# Binding a thioesterase along a strand edge

An exposed strand edge offers a partner backbone hydrogen bonds, but almost any extended peptide can supply those. To recognize one particular edge, a binder must also fit its side chains to the surrounding surface. That was the problem posed by this target, a thioesterase from Actinomycetota (possibly one domain of the enzyme), whose site combined a strand with neighboring helical and loop residues.

Target sequence: MTGPAAGDTHSYETEVTADMAPPHLPVVVLSTPSMIMLMEMASLRAVQDSVGDGNTTVGTHVDVAHRAAALEGEPLTVTSTVTEVDGRRIVFAVKVVSGGKTIGEGRHERFVVPDRFGD

Starting minibinder, 67 residues: MRILRKIKFTSDILGRTVRVRLRLFIDDDGRKRASLRVIVDGDGEVEEIEFPDIDYEEAWKELFYYI

A model of the two together, with the target as the first chain:
């Protein structure tokens, strides 16, 4: 019923796959761009049901640290929590873990926009 | 010029510290462009590489080279 609120959270699980790795390295390791994509997906999902019919969000800022390697096949838990809502601007704390190891974490901002280009 | 996204990250997973600032924008001709700055700090050596205005897709390709 209400819009997004601080504390709103989404978590999902996945695993490191070959398409998430830098192509020039001999080892499959989660790339930073891929980690950011996972974090943005969790953030989108955390608020999509609360931004109203006909609306979605777009990512406007990312400020994260990639702290540890995650190799092919390692499980990933991706979590995004709303920390602030300011009109159409939503701020998230994002985190990726593998087991007990923090892979990366930081802040993300999204902006509420119409879901599709107008008819 | 209209800025669409700002991406900042630090990565230290490959035996070196990489700091990245990436801005994605639309130029006056409506084309997606990027401003990319990469600082690599490894084993006492610091390198800074800057691409103030490059193609949007090329910016992502450059990032994969450093990560």
């Amino acid at each position: 019923m209400t819009g997004p609120a601080a504390g709103d959270t989404h978590s999902y699980e996945t695993e490191v796959t070959a398409d998430m790795a830098p192509p020039h390295l001999p080892v499959v390791v989660l790339s930073t761009p891929s980690m950011i994509m996972l974090m943005e997906m969790a953030s989108l999902r955390a608020v999509q049901d609360s931004v109203g019919d006909g609306n979605t969000t777009v990512g406007t800022h990312v400020d994260v640290a990639h702290r540890a390697a995650a190799l092919e096949g390692e499980p990933l838990t991706v979590t995004s929590t709303v920390t602030e809502v300011d009109g159409r601007r939503i701020v998230f704390a994002v985190k990726v873990v593998s087991g007990g190891k923090t892979i990366g974490e930081g802040r993300h901002e999204r902006f509420v926009v119409p879901d599709r280009f107008g008819d | 010029m209209r800025i669409l996204r700002k991406i900042k990250f630090t990565s230290d997973i490959l035996g070196r510290t990489v700091r990245v600032r990436l801005r994605l924008f639309i130029d006056d001709d409506g084309r997606k462009r990027a401003s990319l700055r990469v600082i690599v700090d490894g084993d006492g050596e610091v390198e800074e590489i800057e691409f103030p205005d490059i193609d949007y897709e090329e910016a992502w390709k450059e990032l994969f080279y450093y990560i």

All structures and effects on binding came from computational prediction, and none was measured.

In the starting model, binder residues Lys6, Lys8, Thr10 and Asp12 paired through their backbones with the target strand from Thr60 to His66. The binder's loop met target His66 to Ala69, and its helix lay over target Pro33. Each design replaced residues in the incumbent, the best binder up to that point.

## The paired strand and its flanks

D12W altered binder Asp12, a loop residue whose backbone hydrogen-bonded to that of target His66. The design was a comparable predicted binder, and the incumbent stayed. Trp12 kept the bond and lay against target Ala65 and Arg67, while binder Ile13 lost Arg67, so one contact may simply have been traded for another.

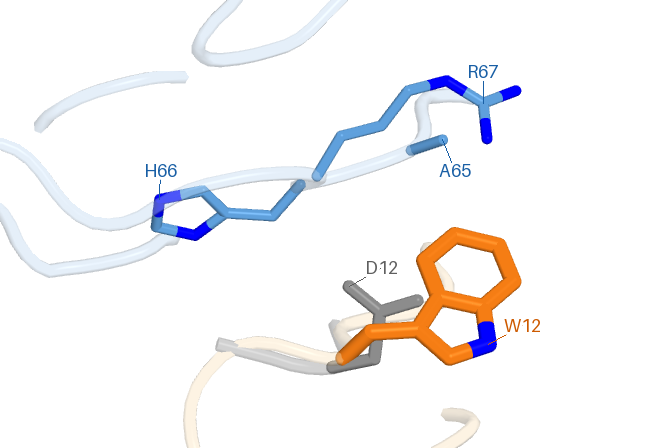
D12W beside target Ala65, His66 and Arg67, with the old side chain gray, the new one orange and target residues blue. Each close-up shows one of several predicted models, with close polar atoms joined by dashes; the text counts only contacts that most of the models share.

In the binder's helix, W60M replaced a tryptophan that rested on target Pro33. Predicted binding was essentially unchanged. Met60 made no consistent contact, suggesting that the ring had contributed little in this setting.

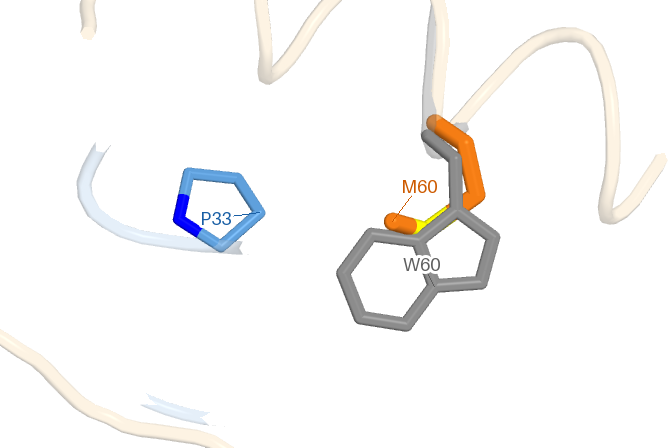
W60M with target Pro33.

R5E reversed the charge of binder Arg5, a strand residue that formed a salt bridge with target Glu40. The result was about as good a predicted binder as the incumbent. Glu5 lay against target Gly59 and Thr60, close to the like charge of Glu40. Apparently the salt bridge was dispensable here, or the new packing offset its loss.

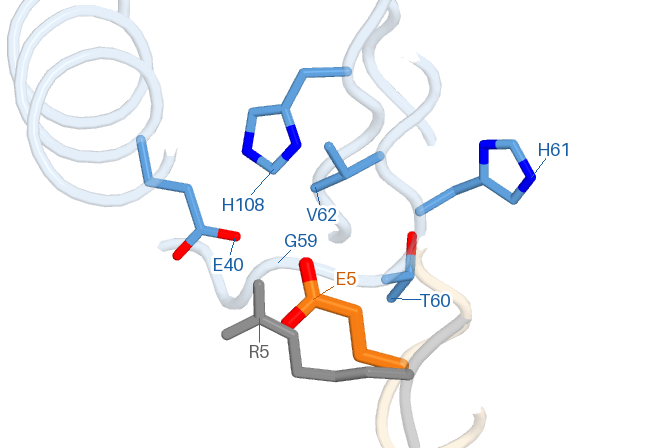
R5E among target Glu40, Gly59, Thr60, His61, Val62 and His108.

K6R/I13V changed binder Lys6, which paired with target Thr60 and Val62 and touched His61, and binder Ile13, which covered target His66 to Ala69. This design, too, was an equivalent predicted binder and was not carried forward. Arg6 kept the pairing and added a backbone hydrogen bond with His61, while Val13 lost only Arg67. Both replacements conserved the original chemistry, which probably explained the tolerance.

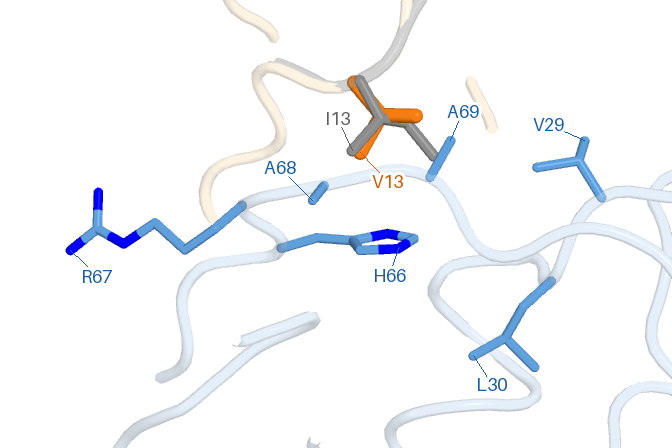
I13V with target Val29, Leu30 and His66 to Ala69.

R5H/K6L removed the arginine that bridged to target Glu40 and the lysine that touched target His61. A poorer predicted binder resulted. His5 met target Gly59 and Thr60 without a salt bridge, Leu6 preserved the lysine's contacts, and binder Leu14 reached target Leu25. Losing the long side chain at position 5 may have mattered, but the two effects could not be separated.

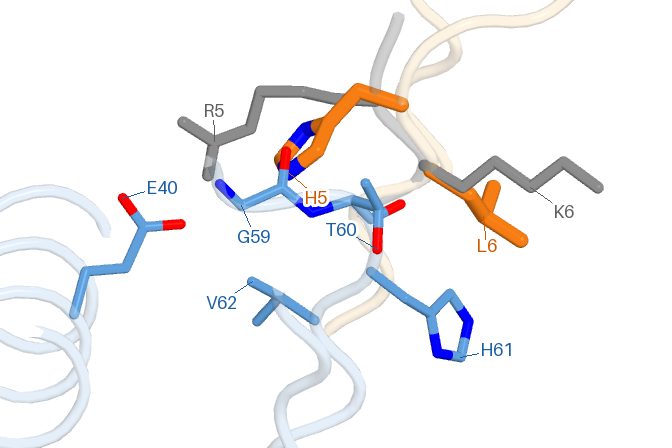
R5H/K6L near target Glu40 and Gly59 to Val62.

S11Y enlarged binder Ser11, a strand residue that only grazed target Thr32 and His66. It gave a poorer predicted binder. Tyr11 pressed against His66, but binder Ile13 lost target Ala69, as though the ring had displaced the adjoining loop.

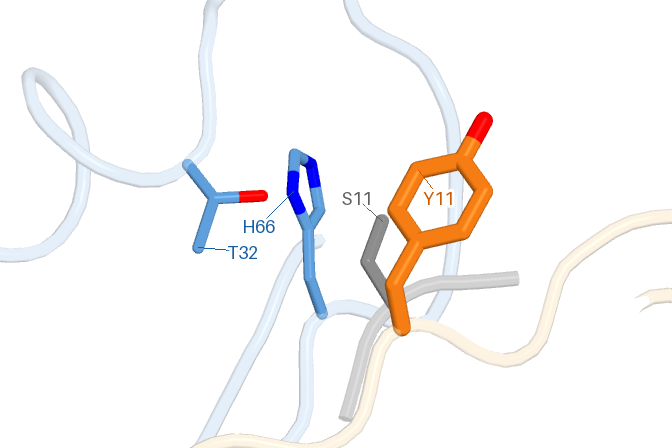
S11Y with target Thr32 and His66.

R5N put a short, neutral amide in place of the arginine paired with target Glu40. The design was a poorer predicted binder. Asn5 hydrogen-bonded to the backbone of target Gly59 and His61 and touched Thr60. Since glutamate had been tolerated, the position seemed to prefer a long, flexible side chain carrying either charge.

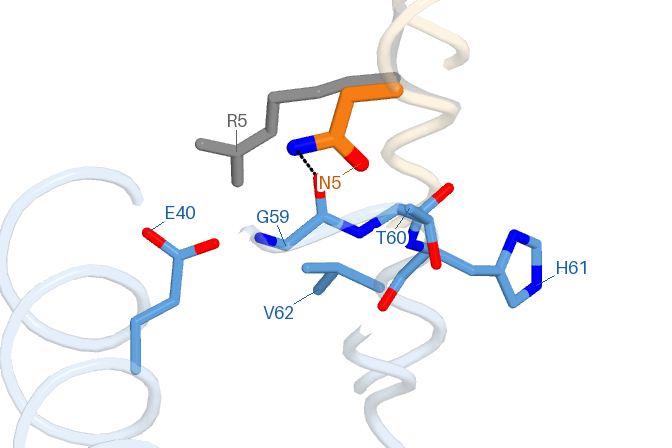
R5N beside target Glu40 and Gly59 to Val62.

I13E introduced an acid where the binder's loop had lain across target His66 to Ala69. This made a poorer predicted binder. Glu13 retained only His66 and Ala68, and the cost of partly stripping water from a carboxylate probably added to the lost packing.

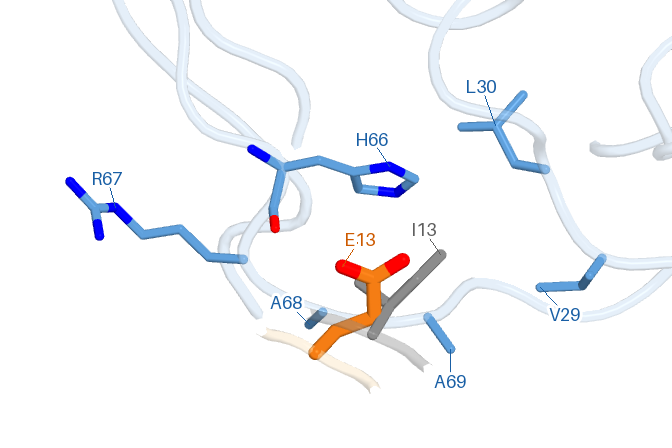
I13E with target Val29, Leu30 and His66 to Ala69.

With R5W, a bulky ring replaced the salt-bridge partner of target Glu40. The design was a far poorer predicted binder. Its placement on the target was too uncertain for contacts to explain the result.

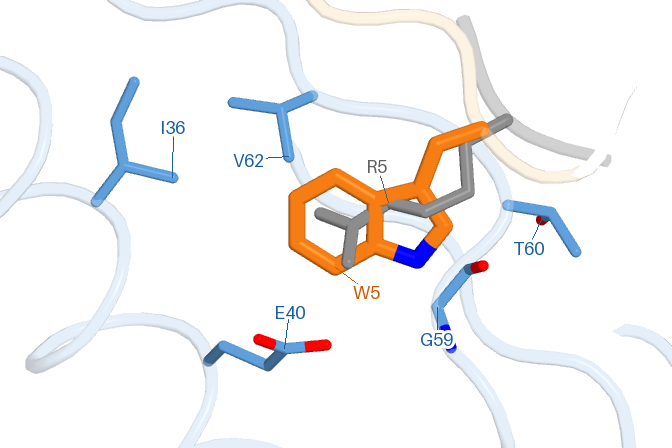
R5W with target Ile36, Glu40, Gly59, Thr60 and Val62.

## The start of the strand and the distant loop

L4T changed binder Leu4, a strand residue that merely brushed target Gly59 and Thr60. A much poorer predicted binder emerged. Thr4 still brushed Thr60, and binder Ile13 lost target Arg67. These small shifts did not explain the decline, and leucine may instead have supported the binder's own fold.

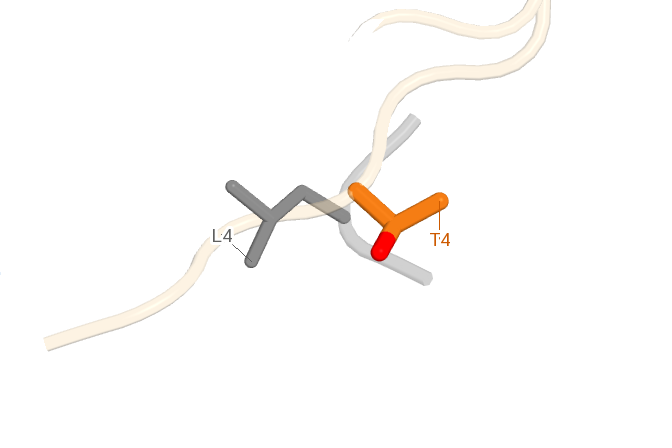
L4T, with no target residue near enough to be drawn.

L4I/R5L changed that lightly engaged leucine together with the arginine bridging to target Glu40. The pair made a poorer predicted binder. Ile4 skimmed target Gly59 and Thr60 as before, whereas Leu5 touched only Thr60. The loss fitted a preference for length and charge at position 5, although Ile4 could have contributed.

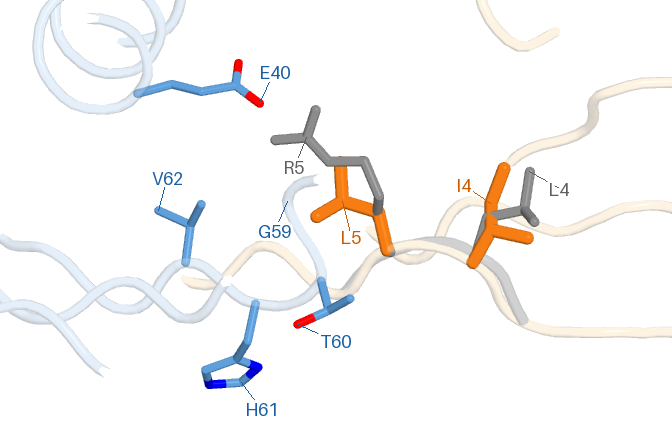
L4I/R5L near target Glu40 and Gly59 to Val62.

L4K/I13W replaced both the leucine grazing target Gly59 and Thr60 and the isoleucine covering target His66 to Ala69. It was a poorer predicted binder than the incumbent, still the starting sequence. Lys4 scarcely reached Thr60, and Trp13 exchanged target Arg67 for Val29. Binder Ile3, Arg5 and Asp12 gained target Val58, Gly59 and Arg67, respectively, so a broader interface was no guarantee of improvement.

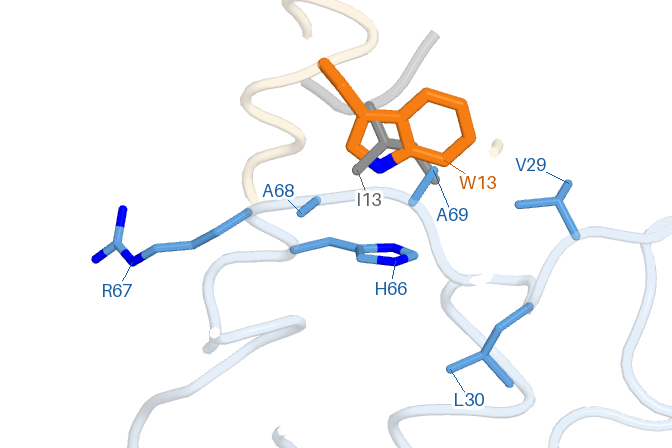
I13W among target Val29, Leu30 and His66 to Ala69.

F9Y/I13L added a hydroxyl to binder Phe9, a strand residue seated against target Thr32, Ile36 and Val64, and moved the branch point of the side chain covering target His66 to Ala69. The design was a better predicted binder and became the incumbent. Tyr9 kept the ring's contacts, and Leu13 touched His66 and Ala68. Elsewhere, binder Arg5 hydrogen-bonded to the backbone of target Gly59, while binder Trp60 and Tyr65 reached target Met37 and Pro23, respectively. The whole binder may have settled more favorably, but neither replacement could be credited alone.

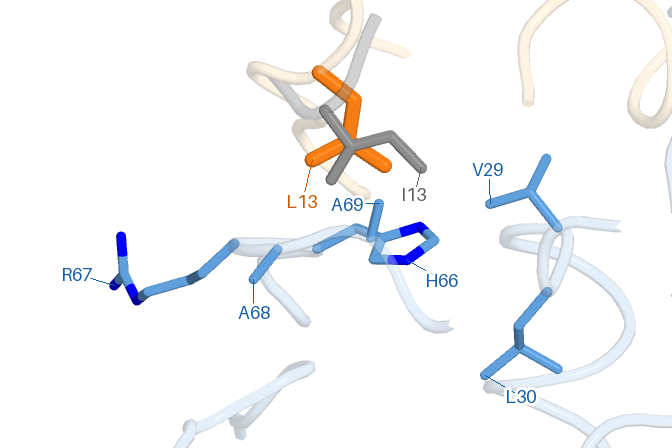
I13L with target Val29, Leu30 and His66 to Ala69.

## The helix over the target's prolines

Made on the new incumbent, L4K/L63I altered binder Leu4, at the margin of target Gly59 and Thr60, and binder Leu63, a helix residue resting on target Pro33. It was a far poorer predicted binder. Lys4 only grazed Thr60, and Ile63 had no stable contact. Binder Trp60 lost target Pro33 and Met37, and binder Phe64 lost target Pro23. Loosening of the helix probably outweighed gains elsewhere with target Gly59, Arg67 and Phe117, though either replacement could have caused it.

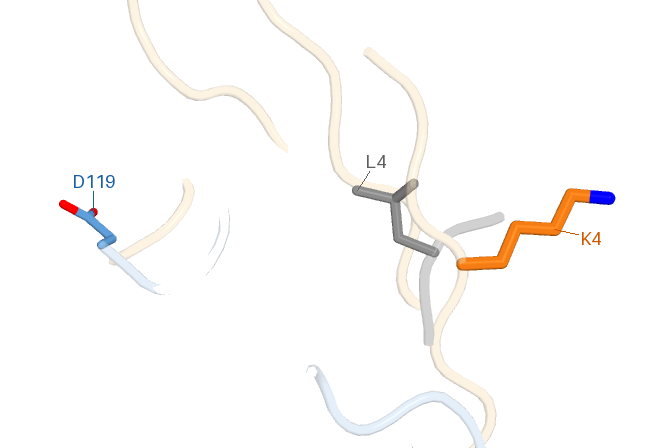
L4K with target Asp119.

F64E placed a carboxylate in the binder's helix where a phenyl ring had touched target Pro23, Ser31 and Pro33. This yielded a better predicted binder, and the incumbent now carried F9Y/I13L/F64E. Glu64 still met both prolines and hydrogen-bonded to Ser31. Its methylene groups plausibly preserved some packing while its tip satisfied a polar partner, as the ring could not. That apparently outweighed the contacts lost by binder Trp60, Leu63 and Tyr65 with target Met37, Pro33 and Pro23, respectively.

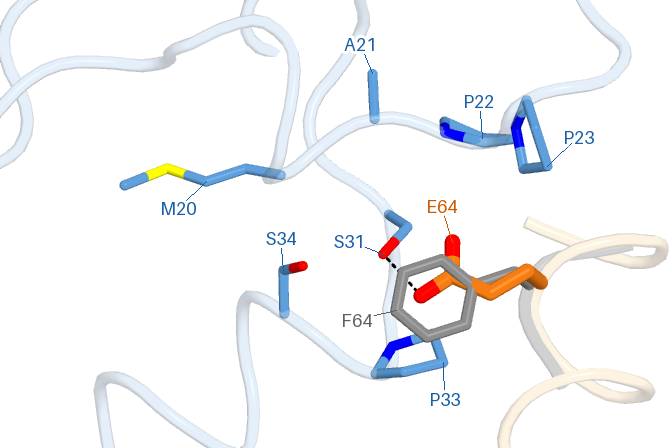
F64E among target Met20 to Pro23, Ser31, Pro33 and Ser34.

## Side chains along the strand and loop

R5N/K8Y changed binder Arg5, which now engaged target Glu40, Gly59 and Thr60, and binder Lys8, whose backbone paired with target Val62 and Val64. The outcome was a far poorer predicted binder. It sat differently on the target, and neither new residue held a consistent contact. R5N alone had done less harm in the starting sequence, so Tyr8 or the changed background may have helped disrupt the pairing.

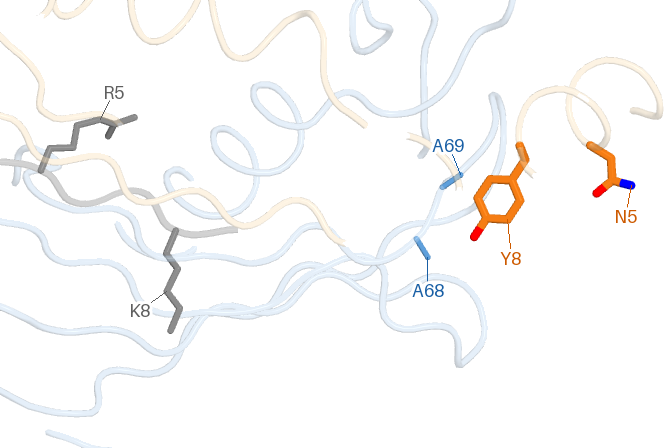
R5N/K8Y near target Ala68 and Ala69, with the old binder superimposed on the new pose.

R5L, on its own, replaced the arginine that bridged to target Glu40, bonded to the Gly59 backbone and touched Thr60. The design was a much poorer predicted binder. Leu5 kept only Thr60, and binder Trp60 lost its contact with target Ile36. A shorter hydrocarbon side chain presumably offered little to this polar patch.

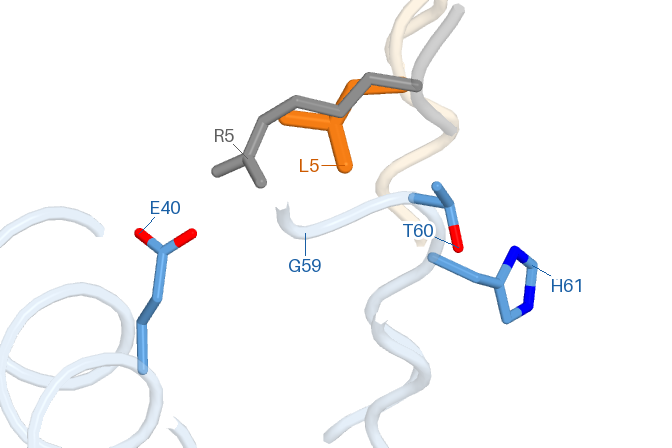
R5L beside target Glu40, Gly59, Thr60 and His61.

L13K put a positive charge on the loop residue that by now lay against target His66, Arg67 and Ala68. It produced a far poorer predicted binder. Lys13 traded Arg67 for target Ala69. Binder Glu64 lost its hydrogen bond to target Ser31, and binder Trp60 and Ile67 lost target Ile36 and Val29, respectively. As glutamate had also been unfavorable, this position probably needed a nonpolar group.

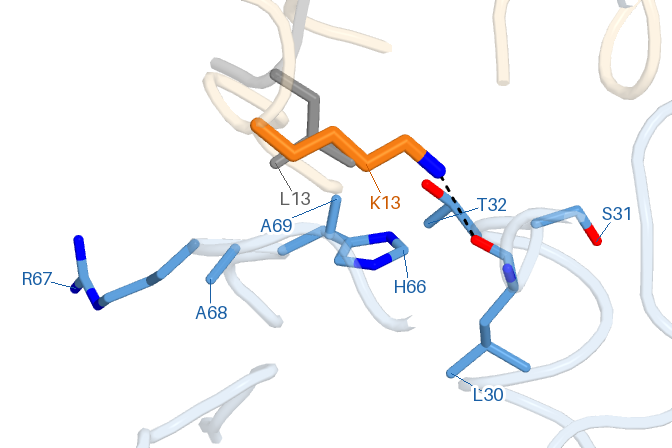
L13K with target Leu30 to Thr32 and His66 to Ala69.

R5L/K6R changed the arginine engaging target Glu40, Gly59 and Thr60, along with the lysine paired with target Thr60 and Val62. Compared with the incumbent, it was a far poorer predicted binder. Arg6 preserved the pairing, but Leu5 touched only Thr60, and binder Trp60 again lost target Ile36. Adjacent strand side chains point in opposite directions, so Arg6 was unlikely to stand in for Arg5.

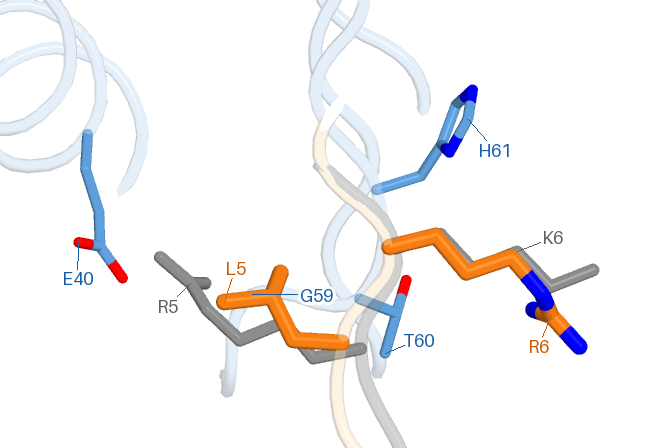
R5L/K6R near target Glu40, Gly59, Thr60 and His61.

## The whole interface

The best design overall carried F9Y/I13L/F64E. It was a far better predicted binder than the starting sequence, and its interface was modelled with confidence.

Final sequence: MRILRKIKYTSDLLGRTVRVRLRLFIDDDGRKRASLRVIVDGDGEVEEIEFPDIDYEEAWKELEYYI

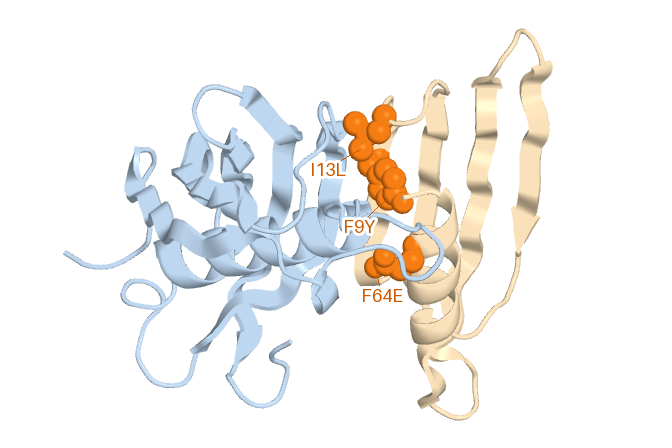
The final complex, with the target pale blue, the binder pale orange and side chains that differ from the start as orange spheres.

The predictions favored a binder whose positions 6, 8, 10 and 12 paired through the backbone with target Thr60 to His66. Binder position 5 suited a long, charged side chain, with arginine reaching target Glu40 and Gly59, although glutamate was tolerated in the starting sequence. An aromatic ring at binder position 9 covered target Thr32, Ile36 and Val64, and position 13 suited a modest aliphatic group against target His66 and Ala68. Tyrosine and leucine there were tested only as a pair. In the binder's helix, position 64 favored glutamate, which touched the target's prolines while bonding to its Ser31.

The predictions disfavored asparagine, leucine or tryptophan at binder position 5, either charge at 13, and tyrosine in place of the small Ser11. They also favored keeping binder Leu4: although it hardly touched the target, every design that replaced it was a poorer predicted binder.